# Designing an antibody Fv against an Acinetobacter DUF3969 family protein

The target is a DUF3969 family protein from Acinetobacter: MNNLDLISKLEKIGQLPPERSQDVDDFPLEEFDQHLQSFELPITLEIAKRLIKLSPPSNTGCFGVEWAILHLIESLNVQQLQDLIAHSEQNEVVDLLSIRLKNYLKKNNGEA

The starting design is an antibody Fv: VH: DVQLQESGPSLVKPSQTLSLTCSVTGDSSKFVIWSWIRKFPGNRLEYMGYVWYIKDEDYNPSLKSRISITRDTSKNQYYLDLNSVTTEDTATYYCANRSFKYWGQGTLVTVSA VL: DIVLTQSPATLSVTPGNSVSLSCRASQSIGKFLHWYQQKSHESPRLLIKAGKPAESGIPSRFSGSGSGTDFTLSINSVETEDFGMYFCQQGVMPPGTFGGGTKLEIK

Predicted structure:
Amino acid sequence: MNNLDLISKLEKIGQLPPERSQDVDDFPLEEFDQHLQSFELPITLEIAKRLIKLSPPSNTGCFGVEWAILHLIESLNVQQLQDLIAHSEQNEVVDLLSIRLKNYLKKNNGEA
Amino acid sequence: DVQLQESGPSLVKPSQTLSLTCSVTGDSSKFVIWSWIRKFPGNRLEYMGYVWYIKDEDYNPSLKSRISITRDTSKNQYYLDLNSVTTEDTATYYCANRSFKYWGQGTLVTVSA
Amino acid sequence: DIVLTQSPATLSVTPGNSVSLSCRASQSIGKFLHWYQQKSHESPRLLIKAGKPAESGIPSRFSGSGSGTDFTLSINSVETEDFGMYFCQQGVMPPGTFGGGTKLEIK
Repeated sequence: MNNLDLISKLEKIGQLPPERSQDVDDFPLEEFDQHLQSFELPITLEIAKRLIKLSPPSNTGCFGVEWAILHLIESLNVQQLQDLIAHSEQNEVVDLLSIRLKNYLKKNNGEA
Repeated sequence: DVQLQESGPSLVKPSQTLSLTCSVTGDSSKFVIWSWIRKFPGNRLEYMGYVWYIKDEDYNPSLKSRISITRDTSKNQYYLDLNSVTTEDTATYYCANRSFKYWGQGTLVTVSA
Repeated sequence: DIVLTQSPATLSVTPGNSVSLSCRASQSIGKFLHWYQQKSHESPRLLIKAGKPAESGIPSRFSGSGSGTDFTLSINSVETEDFGMYFCQQGVMPPGTFGGGTKLEIK
């Protein structure tokens, strides 16, 4: 199964629900996580744009599965990450990615 | 509801491997246990690491050379192996889910000759 | 590595009074600072996640504030069940490091 098939399967399952919501009771979380584990790195920006929409809302989580999404997206280069952040609606993964990229850039560029 | 329980030896000799198991019971079909934390005698908590999936584990850098965290999802069990222990590894060991909402009761492990 | 420094190490308070516990991060962690309570012989309990109550059962007297590097846990009108250890944790970089803790004790 290639990355295009994998992202399509994830989209059919839907967005990760907050772990404290009732929606999580019927969500096939193990299947979702197994598909995330099957991606070949690096992913394309286009796949990342689709993945990031599957994040739970800001200030929530889904048993840590949202970090698997973050790790896949972090296979992109810096310019792609900046583009992704600028054009994505806020959610938990966008919030995490933003601060992690900011800290990465500070370390590599130094501060004058 | 969900319950986590740590099990393993309470006493380990220096230079040996500390091996612990975290067992998850209850409504665990949607719950993923990925983390180990320890509490030292001075009340300091240390995050040890977790397993993402089979090929990518995020460990505390100070432990990375001697730690392994693995899982058996068919048994709802998660494992901690800490190699080459010293008396400084004496602590209460907890398993917890990745979001740290659910914690085990903790198991005290003493490293002594 | 992100180092979290909690202060004070011990805070003595008379029940009914309000207190503030401090956590300072060695580098920016945005809003991703979490607070835990651990009472004697209990496992840690997540109180505040990224500045908000972790669940609806968290008493309203607990609140978290701050972003970047400076964070505060406020307890308005401390109750006797609130005494114990309080830890901060960063949620930005694995490992999710903890602060050294603040012991809240009766004055």

Residues are numbered sequentially along each chain. All structures and binding effects here are computed, not measured, and may be mistaken.

The Fv sits across a mostly helical surface. Heavy-chain K30 forms a salt bridge with target D25, heavy-chain F31 leans on target F63, and heavy-chain W52 covers target W67, A68 and H71. Light-chain K31 pairs with target D95, while light-chain F32 rests against target D95, L96 and I99. Each step mutates the template, meaning the best design so far.

Step 1. Against the template, the heavy-chain W52S + light-chain F32Y variant loses on predicted affinity. It has no reliable pose, so its contacts cannot be read. Serine is far too small to replace tryptophan against target W67, A68 and H71, a plausible cause, but the two mutations are not tested separately.

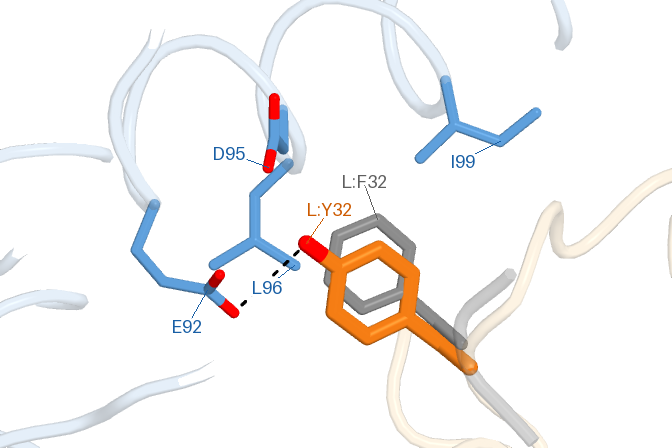
Light-chain F32Y near target E92, D95, L96 and I99, with the old side chain gray, the new one orange and target residues blue. In every panel, a dashed line is a polar contact in that particular model; some don't hold up in repeat predictions, and the text doesn't count them.

Step 2. If heavy-chain F31K + I54V goes ahead, the template is expected to be roughly matched as a binder. Position 31 leaves target F63 for L29, and heavy-chain Y102 takes over the F63 contact. The valine settles against target Q37, but heavy-chain K30 loses its salt bridge. Gains and losses seem to cancel, and the template stays.

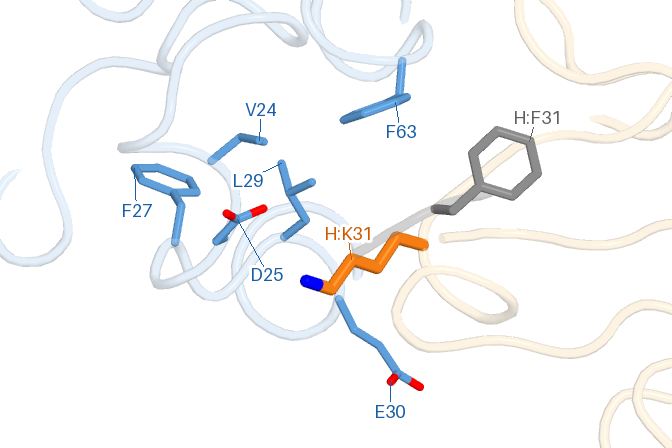
Heavy-chain F31K with target V24, D25, F27, L29, E30 and F63.

Step 3. In the model, heavy-chain V32Y + light-chain P94E probably enhances recognition of the target. The valine in CDR-H1 has no steady partner, whereas the longer tyrosine reaches target E30. The glutamate in CDR-L3 keeps proline's contact with target W67. The tyrosine's reach may help, although heavy-chain K30 loses target D25 and heavy-chain W52 slips off target W67 and H71. Both mutations enter the template.

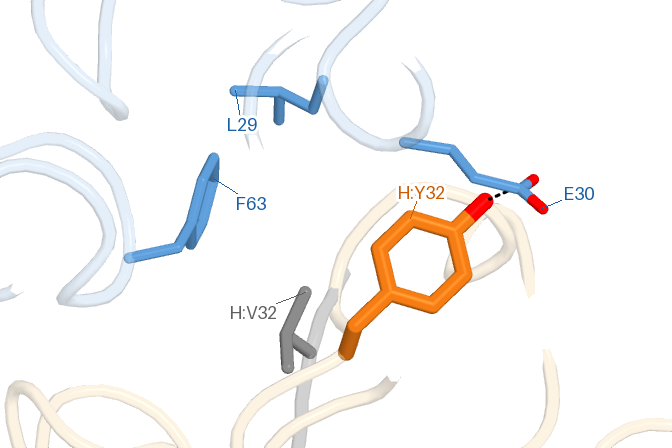
Heavy-chain V32Y with target L29, E30 and F63.

Step 4. Heavy-chain S29K + Y53K renders the binder more potent in the prediction. The new K29 hydrogen-bonds to the backbone of target D25, where serine held nothing. K53 gives up tyrosine's hydrogen bond and packing with target E30, while heavy-chain Y32 gains target V65. Added positive charge may also suit this acidic region. Both lysines are carried forward.

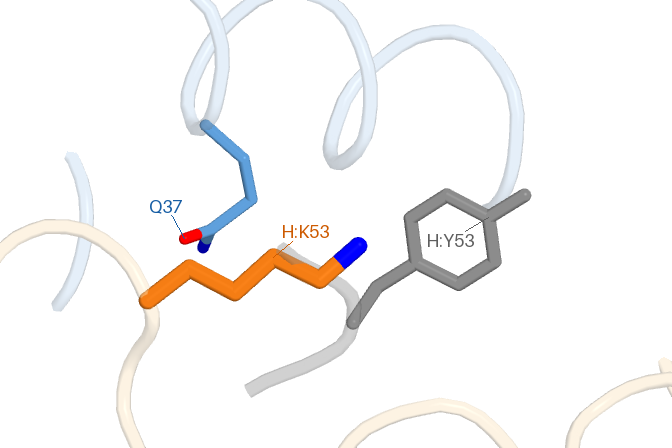
Heavy-chain Y53K near target Q37, with the old binder laid onto the new pose.

Step 5. The heavy-chain I33F + R98S variant ties with the template on modelled affinity. Position 33 only grazes the target with either side chain. In CDR-H3, serine trades arginine's packing against target G64 and W67 for a hydrogen bond to the F63 backbone. Light-chain A54 loses its backbone bond to target R20. Neither mutation is kept.

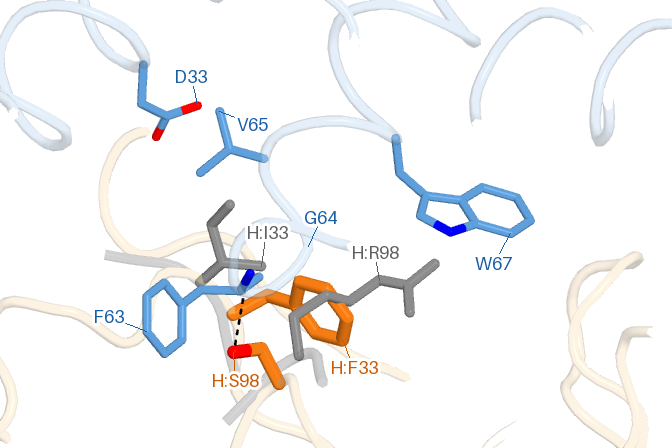
Heavy-chain R98S + I33F with target D33, F63, G64, V65 and W67.

Step 6. With heavy-chain K30R + I54L + K55G, the template is predicted to remain the better binder. R30 forms a salt bridge with target D25, and L54 reaches target Q34. However, glycine drops lysine's contact with target H71, and heavy-chain Y32 loses target V65. These losses, perhaps with a more flexible CDR-H2, may outweigh the gains.

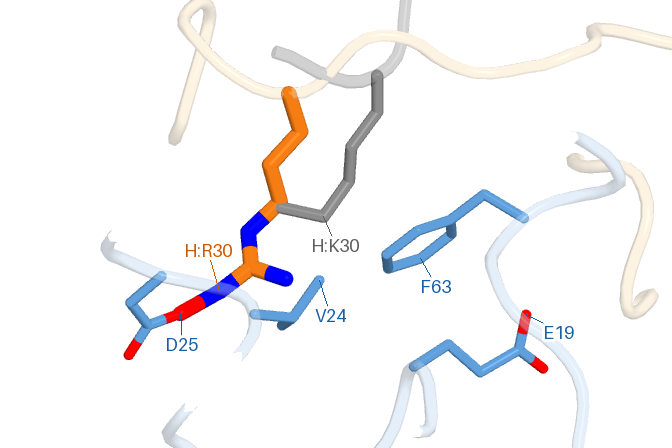
Heavy-chain K30R with target E19, V24, D25 and F63.

Step 7. According to the model, heavy-chain W52F + light-chain F32L probably impairs recognition severely. No dependable pose emerges. Both mutations shrink an aromatic residue: the tryptophan that meets target A68, and the phenylalanine spanning target E92, D95, L96 and I99. Staying hydrophobic apparently is not enough at one or both sites.

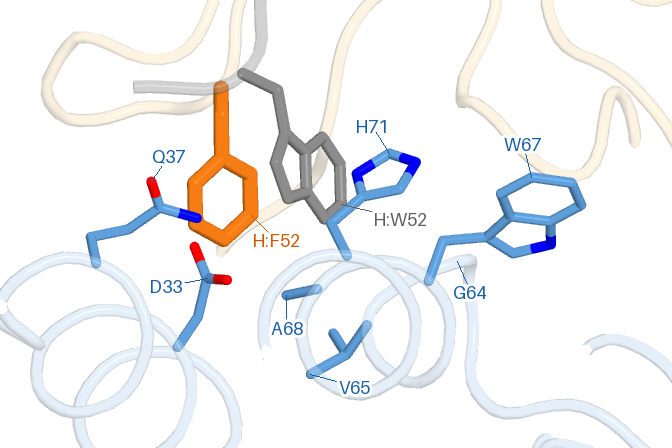
Heavy-chain W52F with target D33, Q37, G64, V65, W67, A68 and H71, the variant laid onto the earlier design's pose.

Step 8. Light-chain K31L + A54E makes the binder less potent by computation. The lysine in CDR-L1 bridges target E92 and D95 and hydrogen-bonds to N59, while uncharged leucine merely brushes N59. Position 54 keeps its backbone bond to target R20, so the lost charge pairing is the likelier cause.

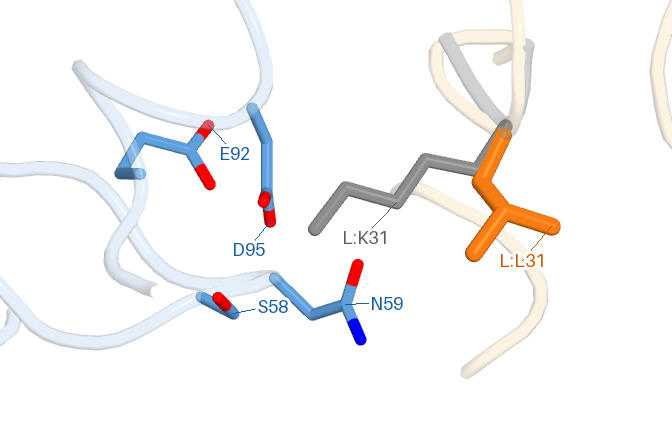
Light-chain K31L with target S58, N59, E92 and D95.

Step 9. Set against the template, heavy-chain S99V + light-chain G30A draws level on predicted affinity. Valine touches target F63 just as serine does. Alanine's methyl group firms up a faint contact with target I99, but light-chain A54 lets go of target R20. These small shifts leave the template unchanged.

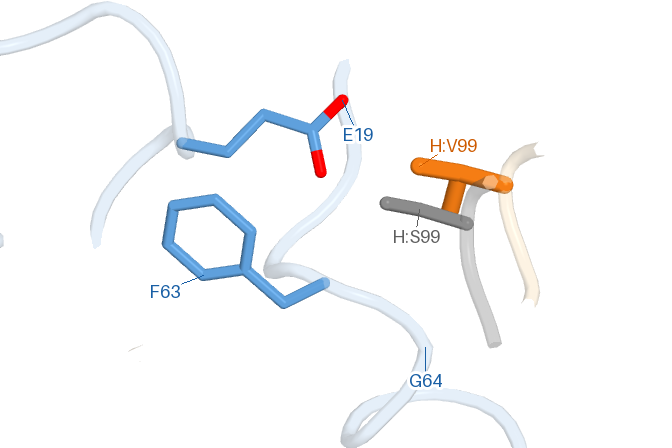
Heavy-chain S99V with target E19, F63 and G64.

Step 10. If heavy-chain I54L + light-chain P95I goes ahead, the template is expected to be outperformed. The leucine only skims target D33, Q34 and Q37, and position 95 has no steady contact before or after, so direct contacts explain little. Light-chain E94 gains a salt bridge with target R100, though it also nears the like-charged target E74. Removing the neighbouring proline may let CDR-L3 resettle. The pair joins the template.

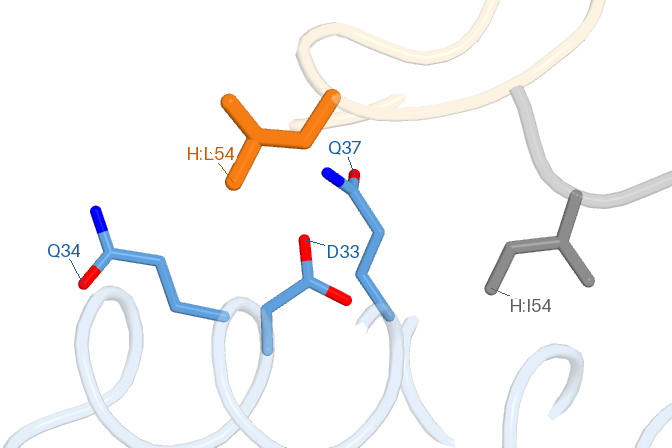
Heavy-chain I54L with target D33, Q34 and Q37, the old binder laid onto the new pose.

Step 11. The model suggests that heavy-chain R98L + light-chain M93W impairs recognition. Leucine retains only a glancing touch on target G64, losing arginine's faint contacts with F63 and W67. Yet the tryptophan lies against target R100, heavy-chain W52 hydrogen-bonds to target D33, and light-chain E94 moves away from target E74. The contacts do not explain this decline.

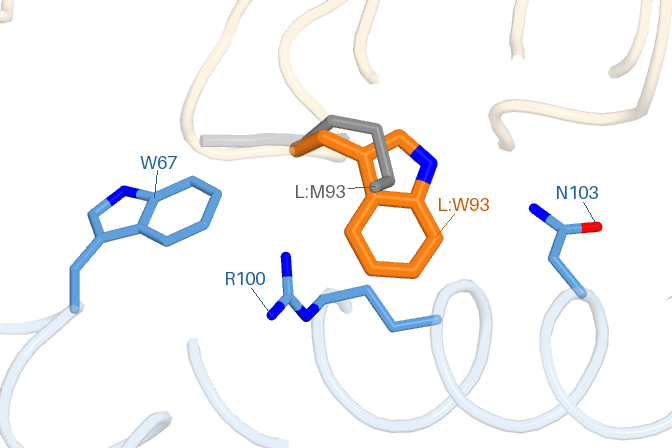
Light-chain M93W with target W67, R100 and N103.

Step 12. Heavy-chain Y32F + light-chain G30R leaves the binder far less potent in the prediction. The variant finds no trustworthy pose. In the template, the tyrosine nestles among target L29, E30, D33 and V65 and hydrogen-bonds to the E30 backbone. Losing its hydroxyl could be costly, as could forcing arginine into glycine's place beside target I99.

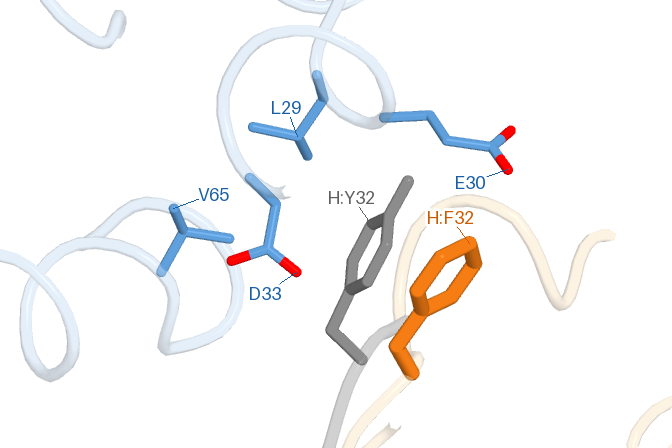
Heavy-chain Y32F with target L29, E30, D33 and V65, the variant laid onto the earlier design's pose.

Step 13. The light-chain S28N + F32Y + E94W variant loses to the template on computed affinity. N28 keeps the backbone bond to target N103 and adds contact with I99. Y32 adds hydrogen bonds to target E92 and the L96 backbone. W94 still meets target W67, but forfeits glutamate's bonds to H71 and R100, which is the likeliest liability.

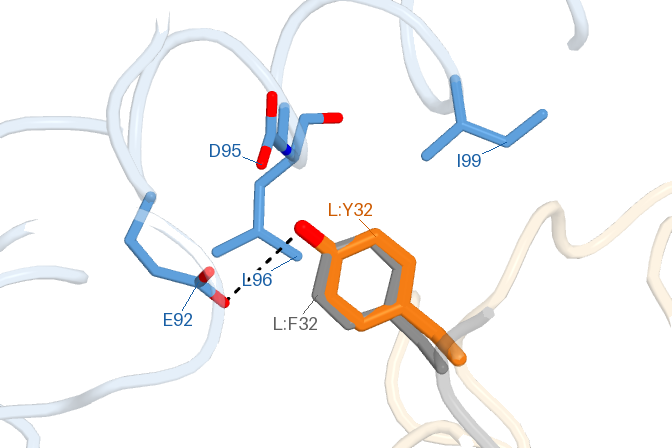
Light-chain F32Y with target E92, D95, L96 and I99.

Step 14. Should heavy-chain I33T + light-chain F32H go ahead, the template is predicted to stay the better binder. Threonine loses isoleucine's contact with target G64. The smaller, more polar histidine keeps target L96 but abandons E92, D95 and I99. Heavy-chain R98 gains packing against target W67, apparently too little to compensate.

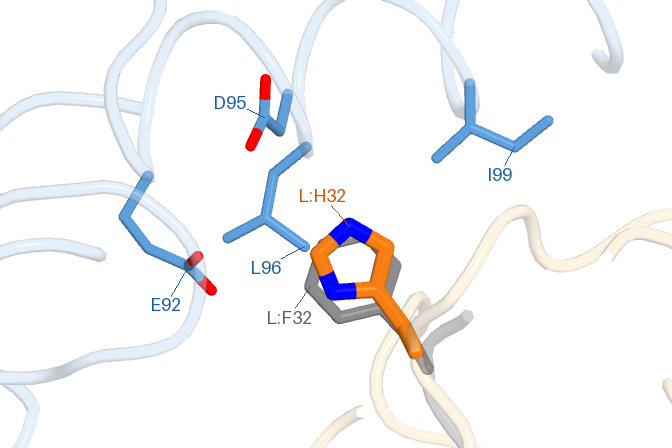
Light-chain F32H with target E92, D95, L96 and I99.

Step 15. In the model, heavy-chain K30R + R98F + light-chain F32Y probably enhances recognition. R30 keeps the salt bridge to target D25 and now also lies against it. F98 sits firmly on target G64 and W67, which arginine only skims. Light-chain Y32 repeats its hydrogen bonds from step 13, this time with light-chain E94 intact. K30R and F32Y also appear in losing variants, so the gain belongs to the combination, and all three are kept.

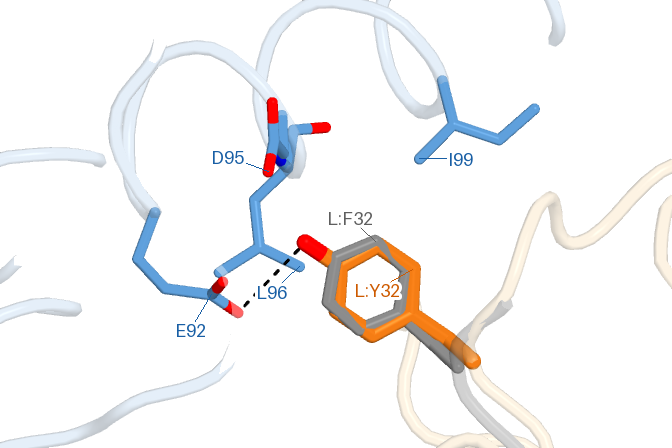
Light-chain F32Y beside target E92, D95, L96 and I99.

The best design overall combines heavy-chain S29K + K30R + V32Y + Y53K + I54L + R98F with light-chain F32Y + P94E + P95I. It is predicted to bind far better than the start, with a confidently modelled interface: VH: DVQLQESGPSLVKPSQTLSLTCSVTGDSKRFYIWSWIRKFPGNRLEYMGYVWKLKDEDYNPSLKSRISITRDTSKNQYYLDLNSVTTEDTATYYCANFSFKYWGQGTLVTVSA VL: DIVLTQSPATLSVTPGNSVSLSCRASQSIGKYLHWYQQKSHESPRLLIKAGKPAESGIPSRFSGSGSGTDFTLSINSVETEDFGMYFCQQGVMEIGTFGGGTKLEIK

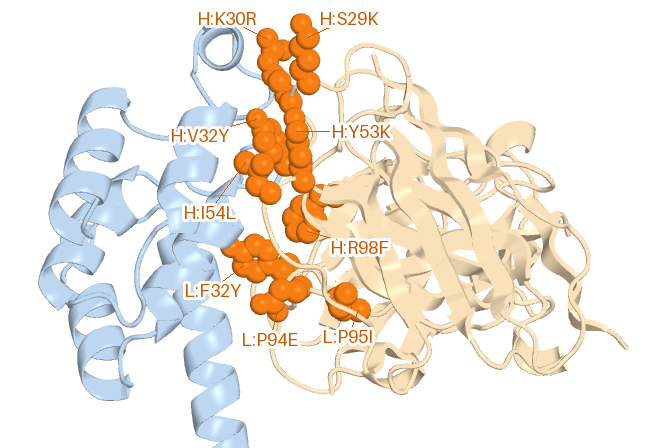
The whole final complex, target pale blue and binder pale orange, with side chains that differ from the start as orange spheres.

The predictions favor large aromatic residues framed by complementary charges, though no mutation is tested alone. On the heavy chain, they favor tyrosine at 32 against target L29, E30 and V65, tryptophan at 52 against target W67 and A68, and phenylalanine at 98 over target G64 and W67. A positive residue at 30 suits target D25, and lysine at 55 reaches target H71.

On the light chain, they favor lysine at 31 for target E92 and D95, tyrosine or phenylalanine at 32 along target L96 and I99, and glutamate at 94 for target H71 and R100.

They argue against shrinking heavy-chain W52, Y32 or K55, placing leucine or histidine at light-chain 32, or removing the charge from light-chain 31 or 94. A bulky residue at light-chain 30 is also suspect. New contacts elsewhere do not appear to repay the loss of these anchors.